Antibody variants against ribonuclease VapC

Target, ribonuclease VapC: MIAVDTSALMAIVLDEPEANFCIGALETEADLLISAGTVAEALIVSARRNVGGEMARLIDGLGFEIVSLTPASARRVAHAYEMWGKGVHPAGLNFGDCFAYEVAKEHACRLLFVGDDFTKTDIERVI

Starting Fv, numbered sequentially along each chain: VH: QVQLVQSGAEVKKPGASVKVSCKASGYTFTDSHMHWVRQAPGQGLEWMGYINAESGNAKYHQNFKDRVTMTRDTSISTAYMELSRLRSDDTAVYYCARGEGGLSYLAPMDYWGQGTTVTVSS VL: DIVMSQSPSSLSASVGDRVTITCKSSQSLYLRFAGNDMLAWYQQKPGKSPKLLIYWASTLESGVPDRFSGSGSGTDFTLTISSLQPEDFATYYCQQSRNLYTFGQGTKLEIK

Folding the sequences together gives this model.
Amino acid sequence: MIAVDTSALMAIVLDEPEANFCIGALETEADLLISAGTVAEALIVSARRNVGGEMARLIDGLGFEIVSLTPASARRVAHAYEMWGKGVHPAGLNFGDCFAYEVAKEHACRLLFVGDDFTKTDIERVI
Amino acid sequence: QVQLVQSGAEVKKPGASVKVSCKASGYTFTDSHMHWVRQAPGQGLEWMGYINAESGNAKYHQNFKDRVTMTRDTSISTAYMELSRLRSDDTAVYYCARGEGGLSYLAPMDYWGQGTTVTVSS
Amino acid sequence: DIVMSQSPSSLSASVGDRVTITCKSSQSLYLRFAGNDMLAWYQQKPGKSPKLLIYWASTLESGVPDRFSGSGSGTDFTLTISSLQPEDFATYYCQQSRNLYTFGQGTKLEIK
Repeated sequence: MIAVDTSALMAIVLDEPEANFCIGALETEADLLISAGTVAEALIVSARRNVGGEMARLIDGLGFEIVSLTPASARRVAHAYEMWGKGVHPAGLNFGDCFAYEVAKEHACRLLFVGDDFTKTDIERVI
Repeated sequence: QVQLVQSGAEVKKPGASVKVSCKASGYTFTDSHMHWVRQAPGQGLEWMGYINAESGNAKYHQNFKDRVTMTRDTSISTAYMELSRLRSDDTAVYYCARGEGGLSYLAPMDYWGQGTTVTVSS
Repeated sequence: DIVMSQSPSSLSASVGDRVTITCKSSQSLYLRFAGNDMLAWYQQKPGKSPKLLIYWASTLESGVPDRFSGSGSGTDFTLTISSLQPEDFATYYCQQSRNLYTFGQGTKLEIK
């Protein structure tokens, strides 16, 4: 079981250097988790890059368990920003990052991401 | 109508470089990957690599990684493949081929150029 | 690299025959999020560019005659020509796109 950040999905749809690694990780894991907030972010960011159709097909084809936002999870997302957020901590998580962080922590699973944003947090990375 | 038109035949000496062009028309060039595939006389097809037409990022087969450079010019919808330090066993027909569809770097090669014959002889 | 092995390397057949060409990959070509096997078949006539026949193991490319069919999954794939026509004598290649691209070595189909 792994959680997935927007950065991993964007690497796939844009064929970034990490694309094949991200595909491999997604194909190895039987259970894939994603925050509904992360899905929204991925669809918005990909549409701005003119790859929104590709992103929608990728998300639909992976068969994610999409974790809904609740009043409790919203508070946990806000707390994640308070702990690790941009202007608060060197990890510098943005708003979108905090949804991926919350799902990974709440479900005690590793997070698939690209780049350095989560490396200064207590998140366990998919390798 | 999708069309890929390649530059003409080339004769080179060992140690030289060759640059083959592939001009695309009939589709949105930046929505695709362009592949380069070669075929030595009497031999099968050999995949060399591809370039993302939008970003200019390329991925190469390990056998060519040190000698091949793939580029493109989006203003004229043209892809280029340059092979350096040519050897006699680089004598082949070189094809460009389009990958378009969902994730275009996973797509089949649906349209092919006419091929460019490169002969390397001393 | 994912290695692609075709069998046979060549064969002779007559017009009207049913022909089967096989392709084996060193790894599974199935891609879960696509719901498909990343395998394509190409036809190449002498002096011509390759032509796409089949993609996703079994989907016929537009304009390709329905006497061509593809089957198989995972690591084992088959191209079938149900009734050979004179224009079908060519070399056939399989190709994986699961991880970059690799071609099989080709199968030459000749007139008996």

Every structure and binding outcome described here was computed, and nothing was measured.

Mutant 1. With VH Tyr105Phe, the predicted grip on the target was far looser than that of the starting Fv, the first working design. This CDR-H3 tyrosine had rested against target Ile12, Asp15 and Ile23 and hydrogen-bonded to the Ile12 backbone. The mutant could not be docked with confidence. Since phenylalanine lacks only the hydroxyl, that bond probably anchored the loop.

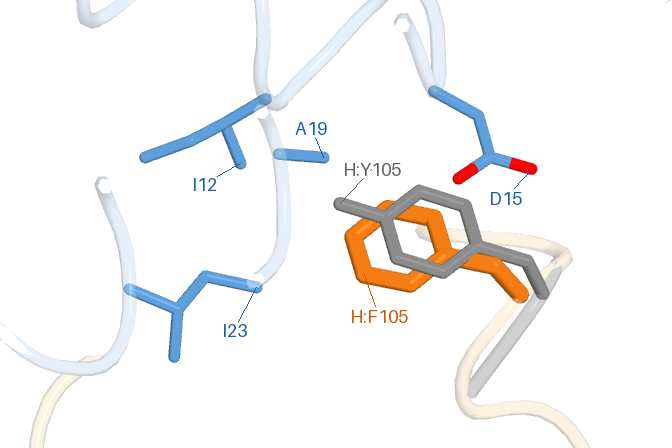
VH Tyr105Phe, with the old side chain gray, the new one orange, and target Ile12, Asp15, Ala19 and Ile23 blue. Dashes in these pictures mark polar contacts in a single prediction; the text counts only contacts that most of the models share.

Mutant 2. If tested, VL Arg98Tyr was expected to come out level with the working design. The CDR-L3 arginine had only grazed target Ile23 and Glu27, and tyrosine grazed Glu27 alone, so little seemed at stake here. VH Lys59 gained a hydrogen bond to target Asn20 without evident benefit, and arginine stayed.

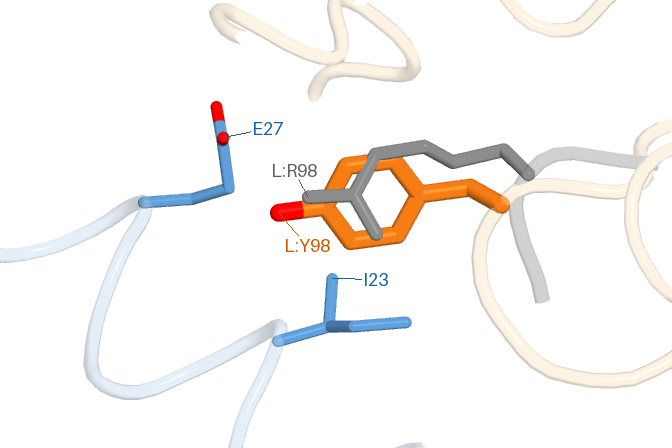
VL Arg98Tyr beside target Ile23 and Glu27.

Mutant 3. Modelled binding by VL Ala34Leu surpassed that of the working design. Alanine at this CDR-L1 position had made no lasting contact, whereas leucine reached target Arg57. Arginine carries its charge on a hydrocarbon stem, which plausibly offered leucine a nonpolar surface. The swap was kept.

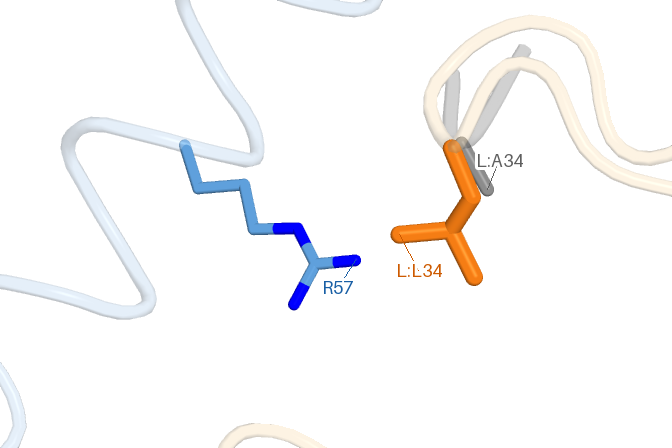
VL Ala34Leu beside target Arg57.

Mutant 4. VH Leu103His left the computed grip much looser than before. The CDR-H3 leucine had lain against target Val13 and Glu54, and with histidine no reliable binding arrangement emerged. Burying a polar imidazole there may have cost hydration that nothing repaid. The swap was dropped.

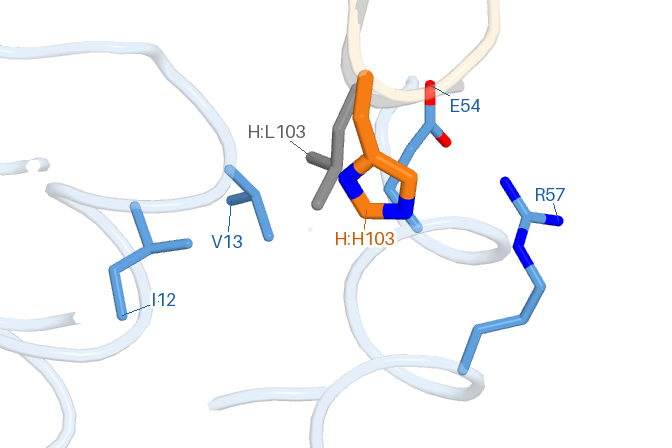
VH Leu103His among target Ile12, Val13, Glu54 and Arg57.

Mutant 5. In a test, VH Leu103Phe was predicted to finish ahead of the working design. Phenylalanine preserved the contacts with target Val13 and Glu54 and added Ile12. Set beside the histidine result, this suggested that the site welcomed a broad ring provided it was nonpolar. Phenylalanine was carried forward.

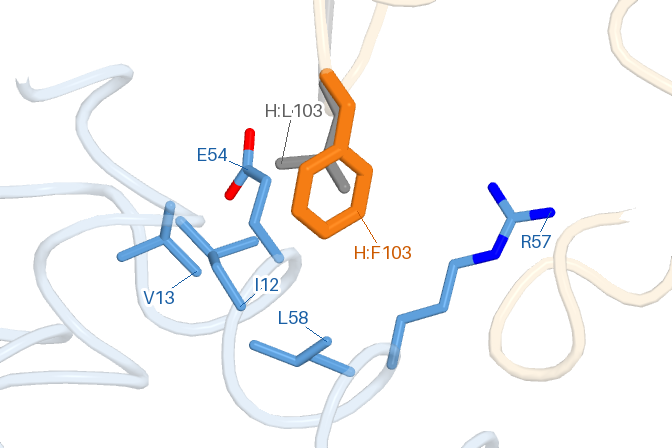
VH Leu103Phe among target Ile12, Val13, Glu54, Arg57 and Leu58.

Mutant 6. Predicted binding by VH Lys59Asn trailed that of the working design. The CDR-H2 lysine had formed a salt bridge with target Asp15, but the shorter, neutral asparagine found no steady partner. VH Tyr50 also lost its hydrogen bond and packing with Asp15. A new bond from VH Asn52 to that aspartate apparently could not compensate, and lysine stayed.

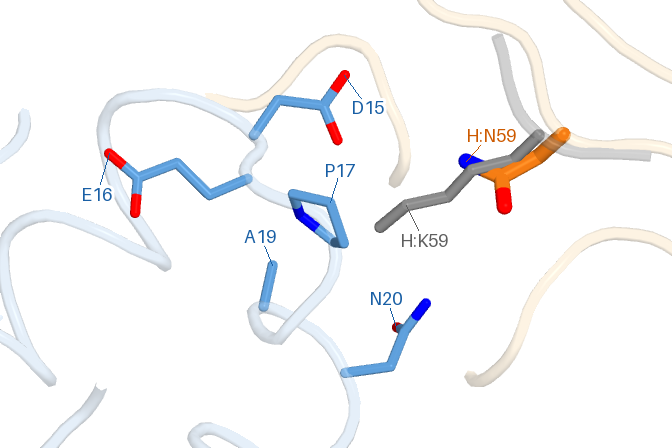
VH Lys59Asn near target Asp15, Glu16, Pro17, Ala19 and Asn20.

Mutant 7. The modelled grip of VL Leu34Trp was looser than the working design's. Tryptophan leaned on target Arg57 as leucine had, and added a hydrogen bond to it through its own backbone. The contacts therefore did not explain the loss. Leucine was retained.

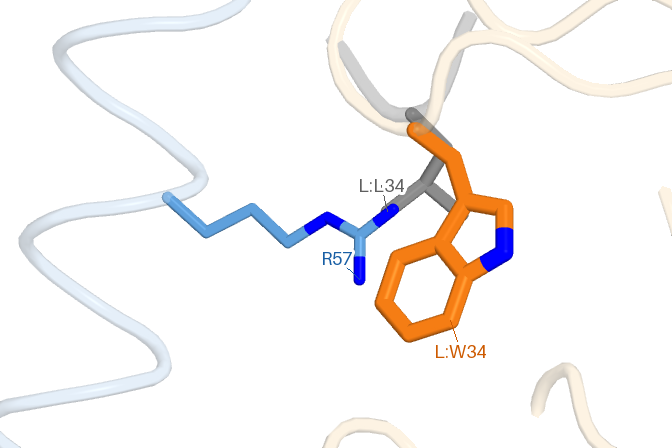
VL Leu34Trp beside target Arg57.

Mutant 8. Put to a test, VH Tyr50Arg was expected to fall behind the working design. The CDR-H2 tyrosine had packed against target Asp15 and hydrogen-bonded to it. Arginine formed a salt bridge there and a hydrogen bond to target Asn20, while VH His33 and Asn52 added contacts with Asp15. VH Lys59, however, traded its own salt bridge for a bond to the target Pro17 backbone. Two cations may have competed for one carboxylate, and the swap was set aside.

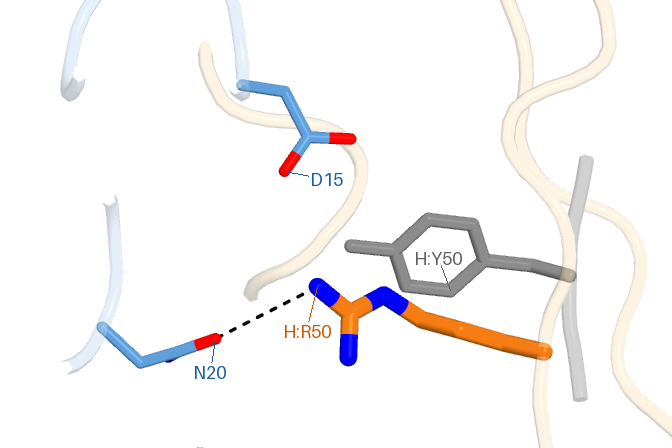
VH Tyr50Arg beside target Asp15 and Asn20.

Mutant 9. Computed binding by VL Phe33Trp fell short of the working design's. The CDR-L1 phenylalanine had nestled among target Ile23, Leu58, Gly61 and Leu62, with its backbone hydrogen-bonded to Glu27. Tryptophan kept the packing and reached target Ile12, but the hydrogen bond disappeared and VH Phe103 lost its own contact with Ile12. The larger ring probably crowded a shared pocket. Phenylalanine remained.

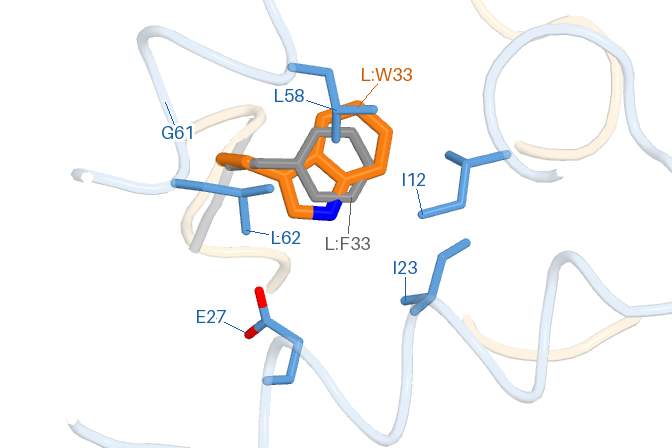
VL Phe33Trp among target Ile12, Ile23, Glu27, Leu58, Gly61 and Leu62.

Mutant 10. VH His33Arg loosened the predicted hold on the target. The CDR-H1 histidine's hydrogen bond to target Asp15 gave way to packing and a salt bridge, which alone would not explain a loss. As at VH position 50, another long cation near an aspartate already paired with VH Lys59 may have been unfavorable. Histidine was kept.

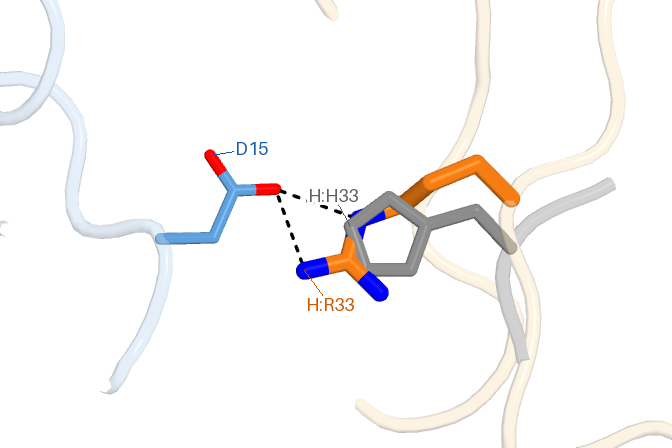
VH His33Arg beside target Asp15.

Mutant 11. If tested, VH Leu106His was expected to land far behind the working design. Both side chains merely brushed target Ile23, so the contacts left the drop unexplained. The leucine, which stayed, may have supported the shape of CDR-H3 from within the antibody.

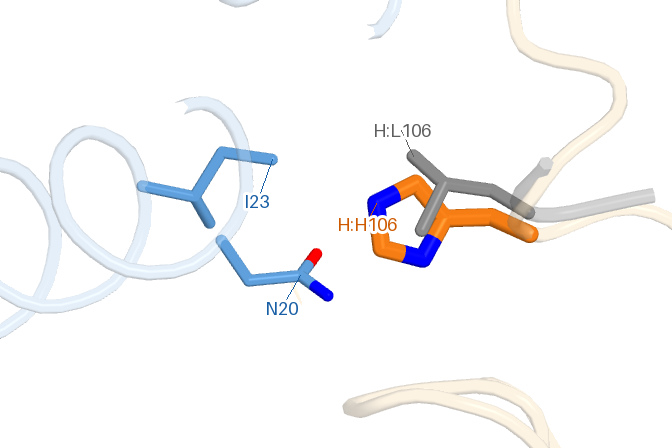
VH Leu106His near target Asn20 and Ile23.

Mutant 12. Modelled binding by VL Asn99Asp resembled that of the working design. Either residue in this CDR-L3 position made only glancing contact with target Asn20, suggesting a rim site indifferent to the added charge. VH Tyr105 picked up packing against target Ile12 to no clear effect, and the swap was not adopted.

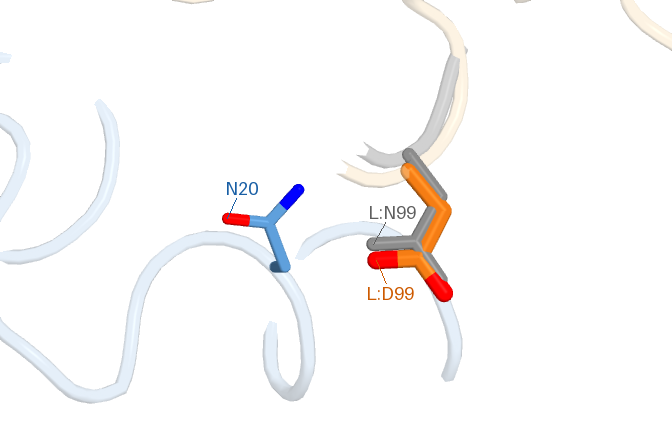
VL Asn99Asp near target Asn20.

Mutant 13. VL Arg98Tyr, now made alongside VL Leu34 and VH Phe103, gave a predicted grip neither tighter nor looser than before. Faint contacts with target Ile23 and Glu27 became faint contacts with Asn20 and Glu27. The position again appeared peripheral, and the working design was unchanged.

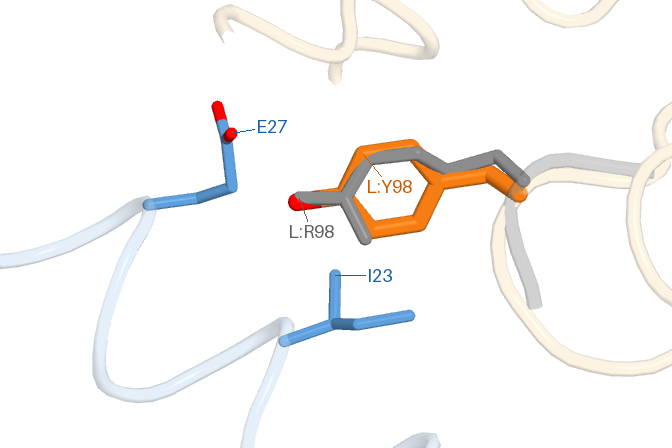
VL Arg98Tyr near target Ile23 and Glu27.

Mutant 14. In a test, VH Gly102Met was expected to come out ahead of the working design. The CDR-H3 glycine had scarcely reached target Glu54, whereas methionine lay along Gly53, Glu54 and Arg57. Its flexible, nonpolar side chain probably covered helix surface that glycine had left bare. VH Phe103 also gained packing against target Arg57, and VL Arg32 a hydrogen bond to the target Leu62 backbone. Methionine joined the working design.

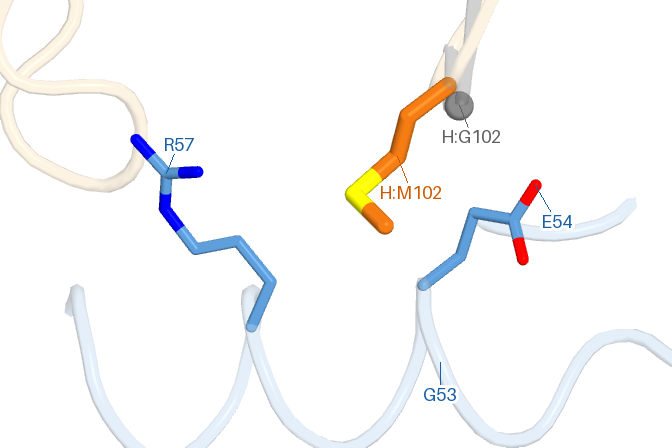
VH Gly102Met beside target Gly53, Glu54 and Arg57.

Mutant 15. Predicted binding by VL Phe33Gln lagged far behind that of the working design. Phenylalanine had occupied the patch formed by target Ile23, Leu58, Gly61 and Leu62, while its backbone bonded to Glu27 and Arg57. With glutamine, the model gave no trustworthy complex. A flexible, polar amide was presumably a poor match for this hydrophobic surface, and the swap was discarded.

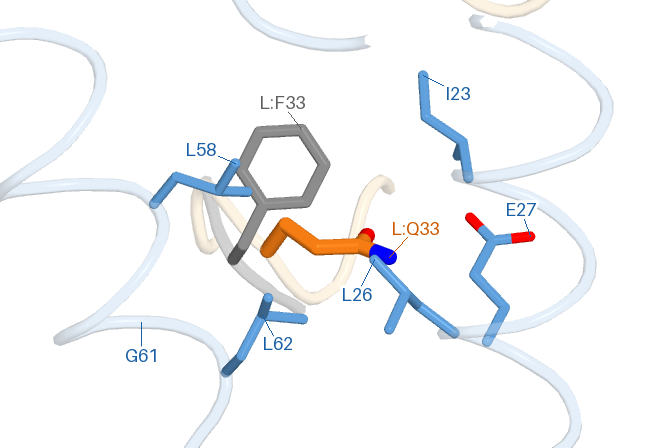
VL Phe33Gln among target Ile23, Leu26, Glu27, Leu58, Gly61 and Leu62.

Mutant 16. With VH Asn57Leu, the computed grip was about as tight as before. The CDR-H2 asparagine had made no persistent contact, and leucine settled against target Glu16 and Pro17. Packing on this loop perhaps buried too little nonpolar surface to matter. Asparagine stayed.

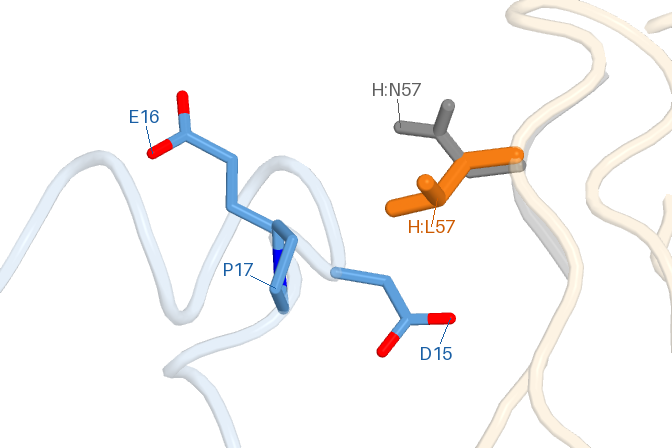
VH Asn57Leu near target Asp15, Glu16 and Pro17.

Mutant 17. If tested, VL Leu31Arg was predicted to finish behind the working design. The CDR-L1 leucine had rested against target Glu27. Arginine instead packed against target Ile23 and formed a salt bridge with Glu27, which also gained one from VL Arg98. The cost of desolvating and clustering these charges may have outweighed the pairing, and leucine was retained.

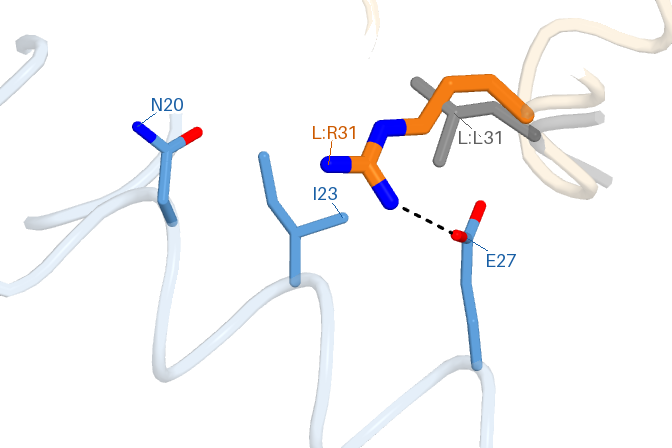
VL Leu31Arg near target Asn20, Ile23 and Glu27.

The best design overall carried VL Ala34Leu + VH Leu103Phe + VH Gly102Met. It was predicted to bind far better than the starting Fv, and its interface was modelled with confidence.

Final Fv: VH: QVQLVQSGAEVKKPGASVKVSCKASGYTFTDSHMHWVRQAPGQGLEWMGYINAESGNAKYHQNFKDRVTMTRDTSISTAYMELSRLRSDDTAVYYCARGEGMFSYLAPMDYWGQGTTVTVSS VL: DIVMSQSPSSLSASVGDRVTITCKSSQSLYLRFLGNDMLAWYQQKPGKSPKLLIYWASTLESGVPDRFSGSGSGTDFTLTISSLQPEDFATYYCQQSRNLYTFGQGTKLEIK

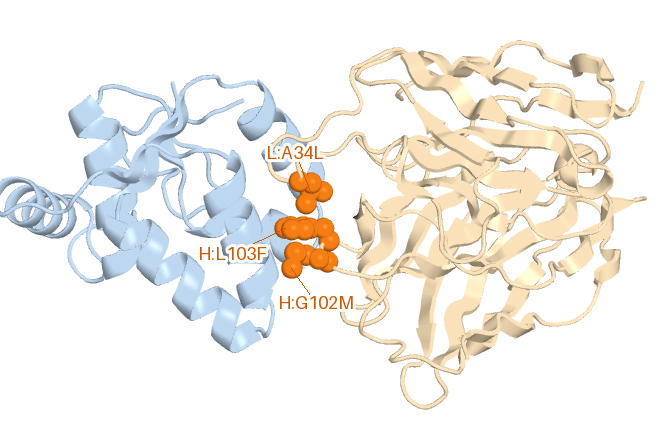
The final complex, with VapC pale blue, the Fv pale orange, and VL Leu34, VH Met102 and VH Phe103 as orange spheres.

The predictions favored three aromatic anchors on the target's helices. VH Tyr105 needed its hydroxyl, apparently for the target Ile12 backbone. VH Phe103 covered target Ile12 and Val13, and VL Phe33 suited the patch around target Ile23, Leu58 and Leu62 better than tryptophan or glutamine did. Beside these, nonpolar side chains of moderate size, VH Met102 and VL Leu34, were preferred around target Arg57.

At target Asp15, the favored arrangement was a single salt bridge from VH Lys59, supported by hydrogen bonds from VH His33 and Tyr50. Around target Glu27, VL Leu31 supplied packing and VL Arg32, which was never varied, supplied hydrogen bonds. The swaps tried at VH position 57 and VL positions 98 and 99 made little difference.

The models disfavored polar replacements at VH positions 103 and 106 or VL position 33, tryptophan at VL positions 33 and 34, and additional arginines next to target Asp15 or Glu27, even when these formed new salt bridges.